User: The target is a VapC family toxin of a type II toxin-antitoxin system, from an unclassified Spirochaetota bacterium, possibly just one domain of it.

Target: MKALDTNIIIRFLVNDDRKQGEAVKTLFIKAERRGESFFISNTVLLETIYVLDSVYEYDRQEILNALELMSMMKILVFENPVVVHDLIRSGRKSTVELEDLLVGLIAREHGCETTITFDKKAAASKLFEMLR

Starting nanobody: QVQLQESGGGLVQAGGSLRLSCAASGSIFDGDIMGWYRQAPGKLRELVAAILDEVFIVYADSVKGRFTISRDNAKNTVYLQMNSLKAEDTAVYYCNARLGKNSQRRFYWGQGTQVTVSS

Modelled complex:
Amino acid sequence: MKALDTNIIIRFLVNDDRKQGEAVKTLFIKAERRGESFFISNTVLLETIYVLDSVYEYDRQEILNALELMSMMKILVFENPVVVHDLIRSGRKSTVELEDLLVGLIAREHGCETTITFDKKAAASKLFEMLR
Amino acid sequence: QVQLQESGGGLVQAGGSLRLSCAASGSIFDGDIMGWYRQAPGKLRELVAAILDEVFIVYADSVKGRFTISRDNAKNTVYLQMNSLKAEDTAVYYCNARLGKNSQRRFYWGQGTQVTVSS
């Protein structure tokens, strides 16, 4: 099984480069036909959210829609599939930054009670607690 | 600019079939992702199906085997064939297009078409 770097995911989702977009689509179609899959690490997931927001100026719902599409693709194997599902559902119901939700959800999946932070906005989520 | 117009919604008995169409006006290029979302009253909007220009198709687990998405690039139209309809399929269905040519805006939505499945 091979992993995908963030730029492969971005070319697929944004499709702003014809040559690279076509190469990625060919890669994905071949994997679908062969029953193969690619690994998506939590680091790549976090960077994808950041790039969509900061470089491509996707709004929150556009980012969540992209993540939802990815979560349904059989050729993608996420490091923590439960975290991806929870991020999408929590992200649609909450105003906490998606990156913060991802940080807190990963910690909870590893058995952490909370994540300590100085960020008052993040601490609006029960995933976090303020350091005093 | 891209404008999306859905059609084919309506009232149907459980076990019945409907075919939704989404006609796109404006420029849609090969490789753009098109899809269908739905939203039932009091529920969050969810992805139902999406299609690329070839064999790459995804479905929500709740519709696999019953719904088929297809695309006619010559007509700039995407279809959703809905078979074996259930009461839980009742929702407003929205067409979606994801354009990669314009780096500034990426998502377009139709106005929605109501699908109601009666028992």
């Amino acid at each position: 099984m091979k992993a995908l770097d963030t730029n492969i995911i971005i070319r697929f989702l944004v499709n702003d480069d014809r040559k690279q977009g076509e190469a990625v689509k060919t890669l994905f179609i071949k994997a679908e036909r062969r029953g193969e899959s690619f690994f998506i690490s939590n680091t790549v997931l976090l960077e994808t959210i950041y790039v969509l927001d900061s470089v491509y100026e996707y709004d929150r719902q556009e980012i969540l829609n992209a993540l939802e599409l990815m979560s349904m693709m059989k050729i993608l194997v996420f490091e923590n599939p439960v975290v991806v599902h929870d991020l999408i559902r929590s992200g649609r119901k909450s105003t906490v930054e998606l990156e913060d939700l991802l940080v807190g959800l990963i910690a909870r999946e590893h058995g952490c009670e909370t994540t300590i932070t100085f960020d008052k906005k993040a601490a609006a989520s029960k995933l976090f607690e303020m350091l005093r | 600019q891209v404008q999306l117009q859905e059609s084919g919604g309506g009232l149907v008995q459980a076990g019945g079939s409907l075919r939704l169409s989404c006609a796109a006006s404006g420029s849609i290029f090969d490789g753009d992702i098109m899809g269908w979302y739905r939203q039932a009253p009091g529920k969050l909007r969810e992805l139902v199906a999406a299609i690329l220009d070839e064999v790459f198709i995804v479905y929500a687990d709740s519709v696999k085997g019953r719904f088929t998405i297809s695309r006619d690039n010559a007509k700039n139209t995407v279809y959703l064939q809905m078979n074996s309809l259930k009461a839980e399929d009742t929702a407003v269905y929205y067409c979606n297009a994801r354009l990669g040519k314009n780096s500034q805006r990426r998502f377009y939505w139709g106005q929605g078409t109501q699908v109601t499945v009666s028992s």

How does the nanobody sit?

Advisor: It has no reliably predicted placement. Every structure and outcome here is computed, not measured. Numbering runs sequentially along each chain, without an antibody scheme. Substitutions are always in the nanobody, and each round is compared with the baseline, the best design so far.

User: What does p.Gly100Phe do in CDR3?

Advisor: Gly100 has no dependable contacts to begin with. The variant comes out level in the prediction and is not kept. Phe100 rests against target Asp16, but that alone seems insufficient.

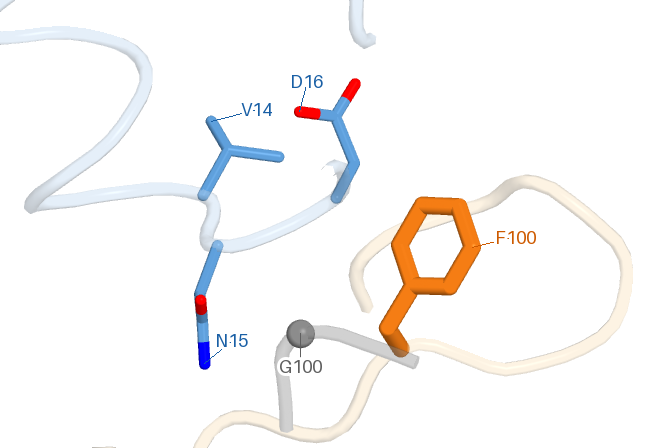
The p.Gly100Phe site by target Val14, Asn15 and Asp16, with the old side chain gray, the new orange and target residues blue. Only one of the repeated predictions is pictured each time, with dashes for its possible hydrogen bonds; the text follows the consensus of the predictions, so the two can differ.

User: And p.Phe56Tyr/p.Arg106Lys?

Advisor: Neither Phe56 in CDR2 nor Arg106 in CDR3 has a defined partner. The prediction shows no real change, so the baseline stays. The nanobody's Tyr56 lies on target Glu32, Met73 and Ile75, while Lys106 grazes target Glu62. Both substitutions largely preserve the old chemistry.

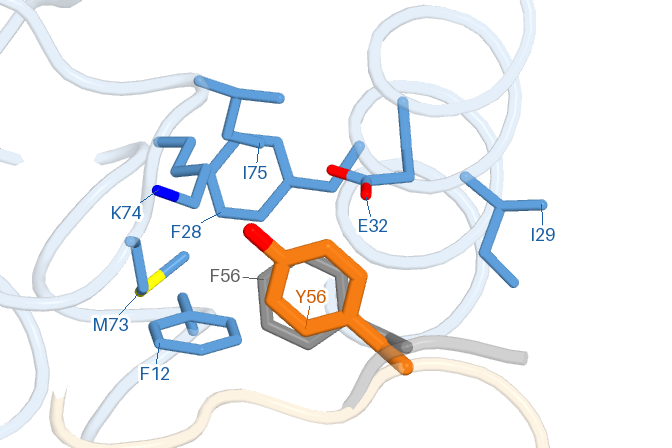
The p.Phe56Tyr site with target Phe28, Glu32, Met73 and Ile75.

User: What about p.Gly100Phe/p.Arg105Val?

Advisor: Both CDR3 residues start without established contacts. This pair comes out far ahead in the prediction and becomes the baseline. Phe100 covers target Val14 and Asp16, and Val105 meets target Tyr56 and Tyr58. Since Phe100 alone changed little, Val105 makes the difference in this background, probably because a compact hydrophobic group suits those rings better than a long, charged one.

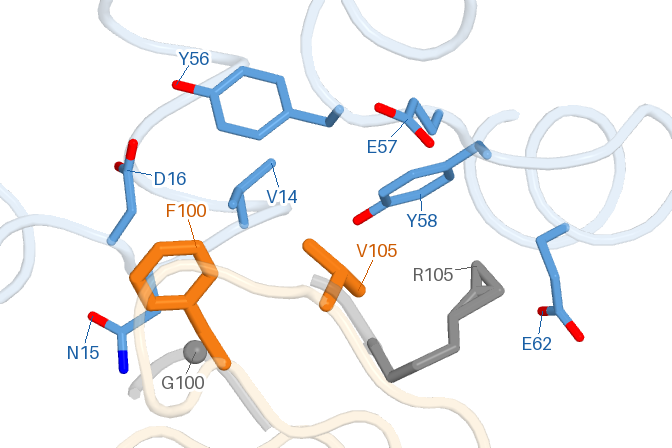
The p.Gly100Phe/p.Arg105Val sites with target Val14, Asp16, Tyr56 and Tyr58.

User: How does p.Asp30Val/p.Val105Trp fare?

Advisor: Asp30 in CDR1 has no consistent partner; Val105 lies against the two target tyrosines. The prediction puts this variant far behind. Val30 still finds no partner, Trp105 moves to target Asn15, and the nanobody shifts, losing Phe100's contact with target Val14. Tryptophan may be too large, though it is not tested alone.

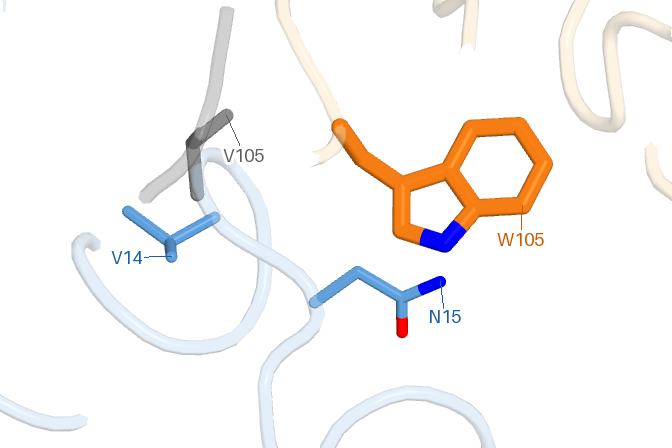
The p.Val105Trp site with target Val14 and Asn15.

User: What happens with p.Gly31Arg/p.Asp53Trp?

Advisor: Gly31 in CDR1 makes no lasting contact, while Asp53 in CDR2 forms a salt bridge with target Lys25. The pair comes out far behind in the prediction. Arg31 stays unengaged and Trp53 spreads over target Phe12, Lys25 and Phe28. The pose moves, pulling the nanobody's Phe56 off target Phe12 and Met73, perhaps to accommodate the large ring.

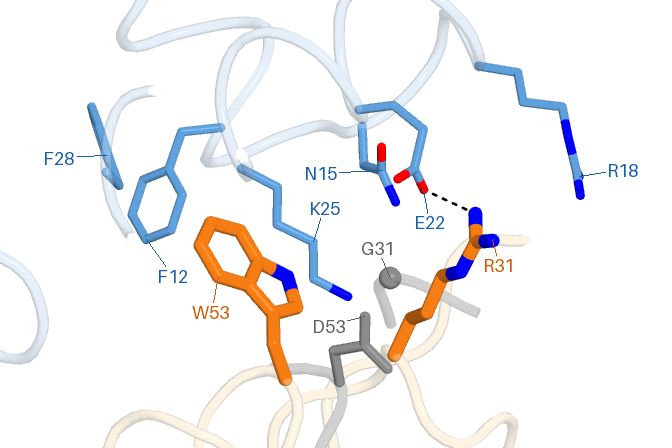
The p.Gly31Arg/p.Asp53Trp sites with target Phe12, Asn15, Lys25 and Phe28.

User: And p.Leu52Glu?

Advisor: Leu52 in CDR2 nestles against target Phe12 and Lys25. Glutamate lands far behind in the prediction, with no trustworthy pose. Despite the nearby lysine, burying a charge against phenylalanine is probably costly.

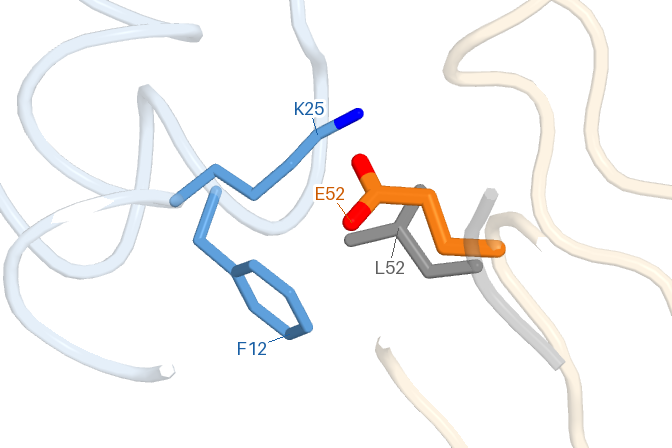
The p.Leu52Glu site with target Phe12 and Lys25.

User: What about p.Leu52Val?

Advisor: It replaces the same leucine, touching target Phe12 and Lys25. Valine comes out ahead in the prediction and joins the baseline. It keeps the Phe12 contact and gives up Lys25, suggesting that a smaller hydrophobic side chain fits better here.

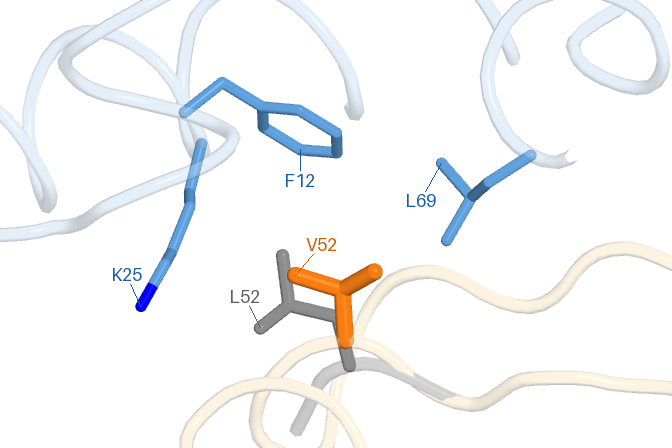
The p.Leu52Val site with target Phe12, Lys25 and Leu69.

User: How does p.Phe56Leu/p.Val58Ala compare?

Advisor: In CDR2, Phe56 touches target Phe28, Glu32, Met73 and Ile75, and Val58 touches target Leu69, Met72 and Met73. The variant comes out about even in the prediction, leaving the baseline unchanged. Leu56 meets target Phe28 and Ile29, Ala58 retains only target Met72, and the nanobody's Asp32 loses target Asn15. This largely greasy patch apparently tolerates smaller nonpolar residues.

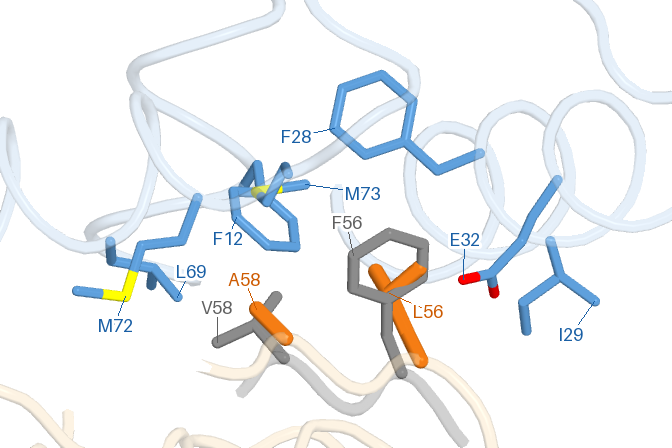
The p.Phe56Leu/p.Val58Ala sites with target Phe28, Ile29, Leu69, Met72 and Met73.

User: And p.Phe56Thr/p.Phe107Ile?

Advisor: Phe56 occupies that same patch, and Phe107 in CDR3 lies on target Tyr58 and Glu62. Together the substitutions fall far behind in the prediction. Ile107 keeps both partners, but Thr56 touches only target Phe12. Target Lys25 trades the nanobody's Asp53 for its Asp30 and Glu54. Threonine may be too small and polar, although either substitution could be responsible.

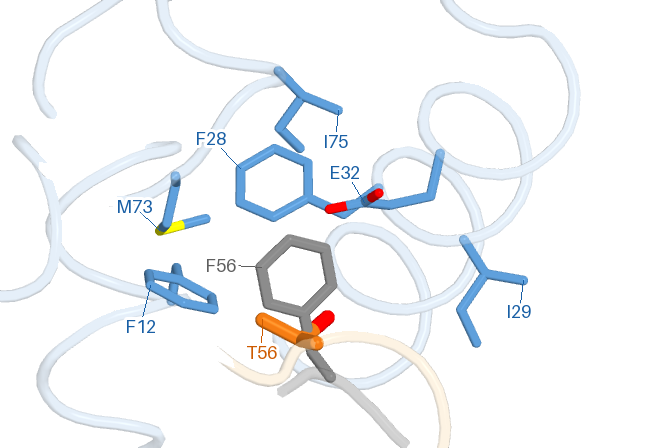
The p.Phe56Thr site with target Phe12, Phe28, Met73 and Ile75.

User: What does p.Asp53Phe do?

Advisor: Asp53 pairs with target Lys25 but also sits near the like-charged target Glu22. Phenylalanine comes out behind in the prediction. It contacts target Phe12, Lys25 and Phe28, while the nanobody's Arg98 loses hydrogen bonds to the target backbone at Leu13 and Val14. Added bulk seems to buy local packing at the expense of contacts elsewhere.

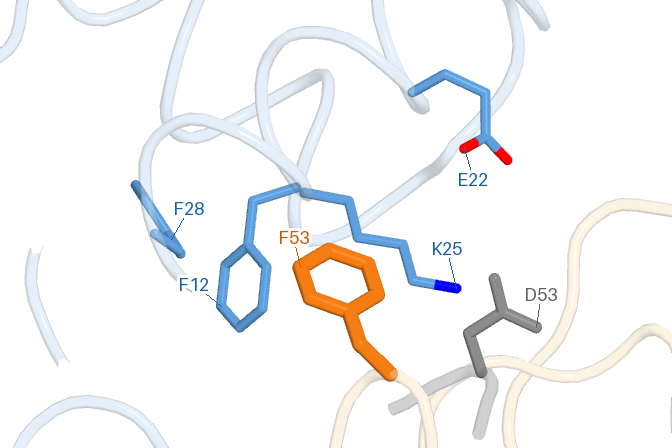
The p.Asp53Phe site with target Phe12, Glu22, Lys25 and Phe28.

User: What about p.Tyr59Phe/p.Phe100Gly?

Advisor: Tyr59 in CDR2 only brushes target Met72; Phe100 covers target Val14 and Asp16. In the prediction, this design ends up far behind. Phe59 brushes the same methionine, while Gly100 hardly reaches target Val14. Losing the ring at 100 is the likelier cause, though the pair cannot prove it.

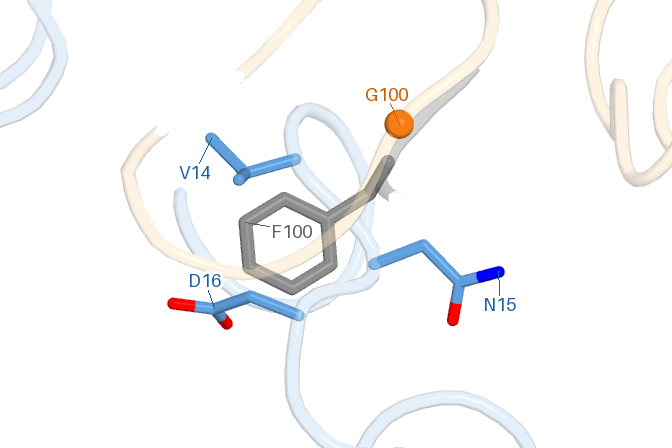
The p.Phe100Gly site with target Val14, Asn15 and Asp16.

User: And p.Asp32Glu/p.Val105Lys?

Advisor: Asp32 in CDR1 hydrogen-bonds to target Asn15, and Val105 rests on target Tyr56 and Tyr58. The result is far behind in the prediction. Glu32 just skims Asn15, Lys105 has no stable partner, and the nanobody's Arg98 and Trp109 lose hydrogen bonds to target Val14 and Glu62. Lysine resembles the original arginine and may suit the tyrosines poorly, while glutamate may overshoot its partner.

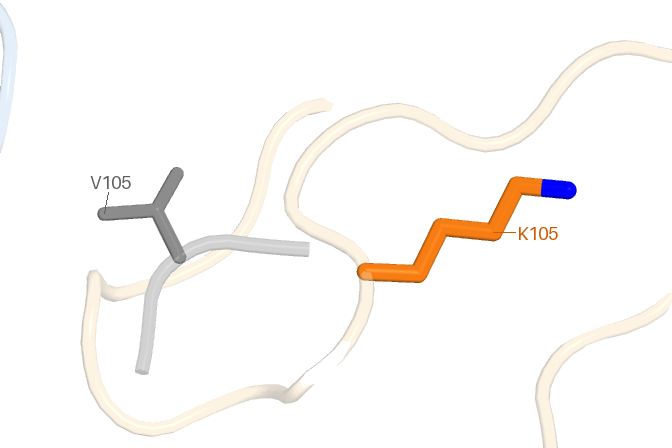
The p.Val105Lys site, with no target residue near enough to draw.

User: How does p.Phe56Trp/p.Phe107Leu fare?

Advisor: Phe56 sits among target Phe28, Glu32, Met73 and Ile75, and Phe107 against target Tyr58 and Glu62. This combination comes out far behind in the prediction. No reliable pose remains, so contacts cannot explain the result.

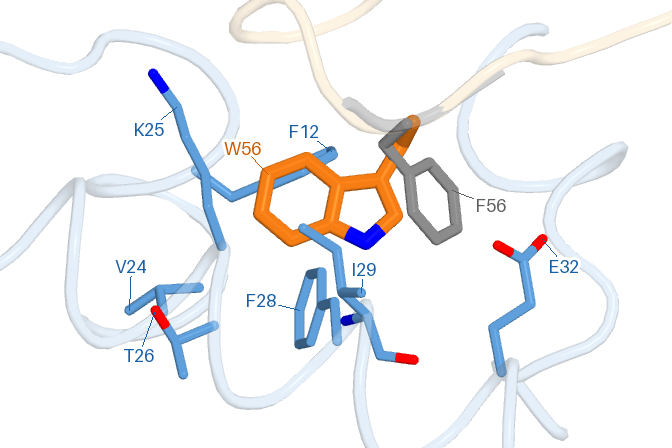
The p.Phe56Trp site with target Phe12, Lys25, Phe28, Ile29 and Glu32.

User: What happens with p.Phe107Tyr?

Advisor: Phe107 again starts on target Tyr58 and Glu62. Adding one hydroxyl leaves the design far behind in the prediction. Tyr107 keeps only Glu62, and the hydrogen bonds from nanobody Arg98 to target Val14 and from Trp109 to target Glu62 disappear. The site seems to demand a close fit, with little room for a polar tip.

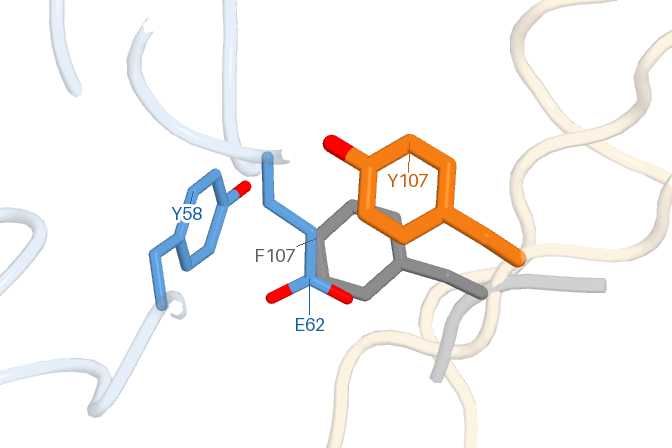
The p.Phe107Tyr site with target Tyr58 and Glu62.

User: And p.Asp53Tyr/p.Phe107Met?

Advisor: Asp53 bridges to target Lys25, while Phe107 contacts target Tyr58 and Glu62. The prediction places the pair far behind. Tyr53 lies across target Phe12, Lys25 and Phe28, Met107 scarcely reaches target Glu62, and Arg98 again loses its hydrogen bond to target Val14. Bulk at 53 and the missing ring at 107 may both contribute.

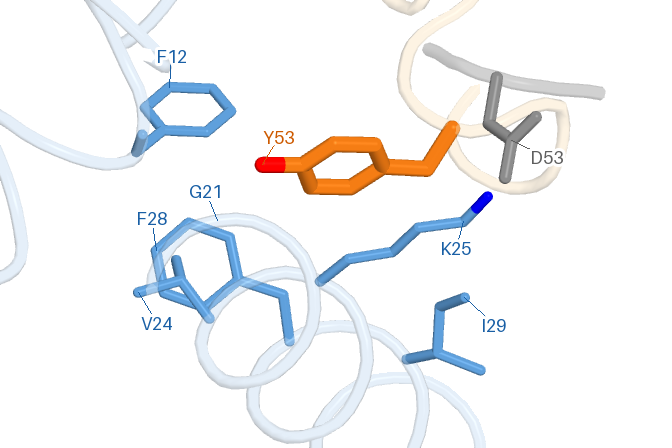
The p.Asp53Tyr site with target Phe12, Lys25, Phe28 and Ile29.

User: What about p.Ile33Gln/p.Phe107Ile?

Advisor: Ile33 in CDR1 touches target Leu69, and Phe107 has its usual partners, target Tyr58 and Glu62. This variant comes out far behind in the prediction, without a credible placement. Glutamine plausibly suits leucine poorly, but its effect cannot be separated from that of Ile107.

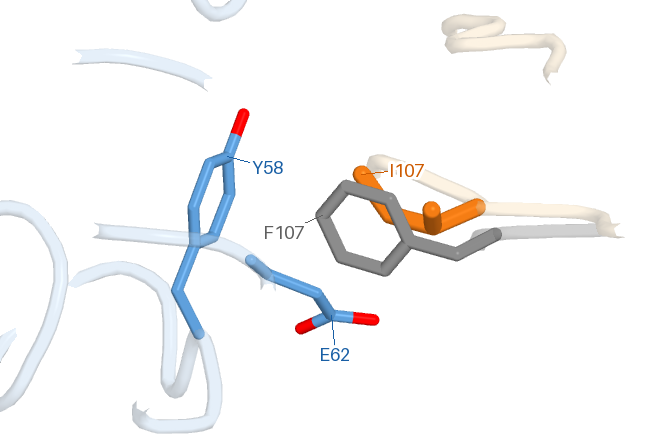
The p.Phe107Ile site with target Tyr58 and Glu62.

User: What does p.Asp53Gly do?

Advisor: It removes the side chain that pairs with target Lys25 near target Glu22. The prediction has it roughly tied, so the baseline holds. Gly53 makes only glancing contact with Lys25, and the nanobody's Phe56 loses target Glu32. The salt bridge appears dispensable, perhaps because repulsion from Glu22 offsets it. That points to size as the trouble with aromatics here.

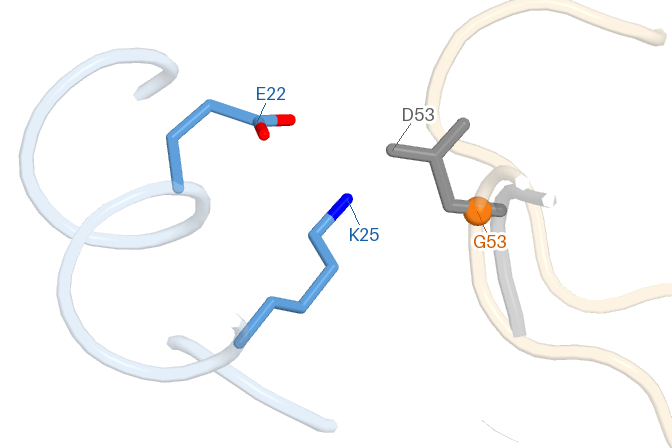
The p.Asp53Gly site with target Glu22 and Lys25.

User: And p.Asp53Ile/p.Phe100Trp?

Advisor: Asp53 engages target Lys25, and Phe100 lies over target Val14 and Asp16. The two come out far behind in the prediction. Ile53 meets target Phe12 and Lys25, and Trp100 adds target Tyr56 to the old partners. However, the nanobody's Asp32 loses target Asn15, and its Leu47 loses a backbone hydrogen bond to target Glu68. Either larger side chain might disturb the fit.

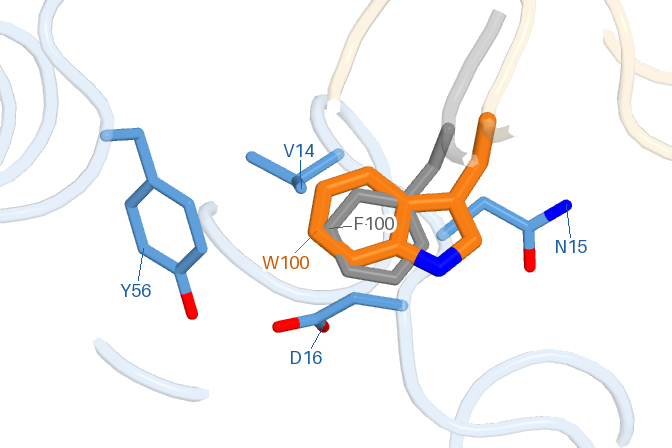
The p.Phe100Trp site with target Val14, Asn15, Asp16 and Tyr56.

User: Which design is best overall?

Advisor: The one carrying p.Leu52Val/p.Gly100Phe/p.Arg105Val. It comes out far ahead of the start in the prediction, with a confidently modelled interface.

Final nanobody: QVQLQESGGGLVQAGGSLRLSCAASGSIFDGDIMGWYRQAPGKLRELVAAIVDEVFIVYADSVKGRFTISRDNAKNTVYLQMNSLKAEDTAVYYCNARLFKNSQVRFYWGQGTQVTVSS

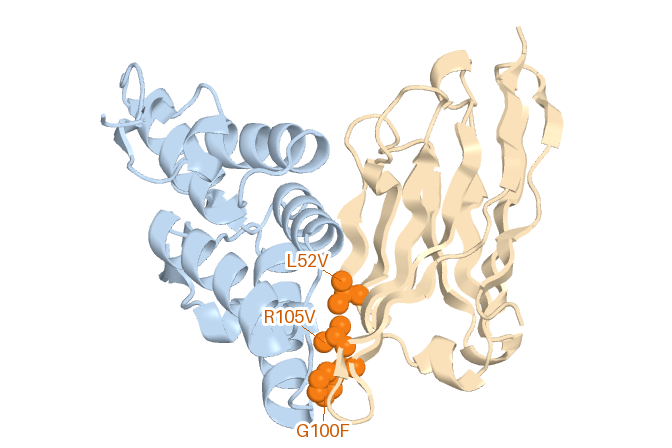
The final complex, with the target pale blue, the nanobody pale orange and the side chains that differ from the start as orange spheres.

User: What does this target want from a binder?

Advisor: The predictions favor closely fitted hydrophobic contacts. In CDR3, that means compact Val105 against target Tyr56 and Tyr58, Phe107 on target Tyr58 and Glu62, and probably Phe100 over target Val14 and Asp16. In CDR2, it means small, nonpolar Val52 on target Phe12, with hydrophobic residues at 56 and 58 facing the target's Phe28, Met72 and Met73, where some trimming is tolerated. Position 53 does best with aspartate or glycine.

The modelled interface also uses hydrogen bonds from nanobody Asp32 to target Asn15, Arg98 to the target backbone at Leu13 and Val14, and Trp109 to target Glu62. Framework residues Tyr37, Leu44, Leu47 and Ala60 add packing, though they go untested.

The predictions argue against glutamate at 52, bulk at 53 and replacing Phe107, even with tyrosine. Less certainly, they disfavor large or charged residues at 105. Extra local packing tends not to help when those hydrogen bonds are lost along the way.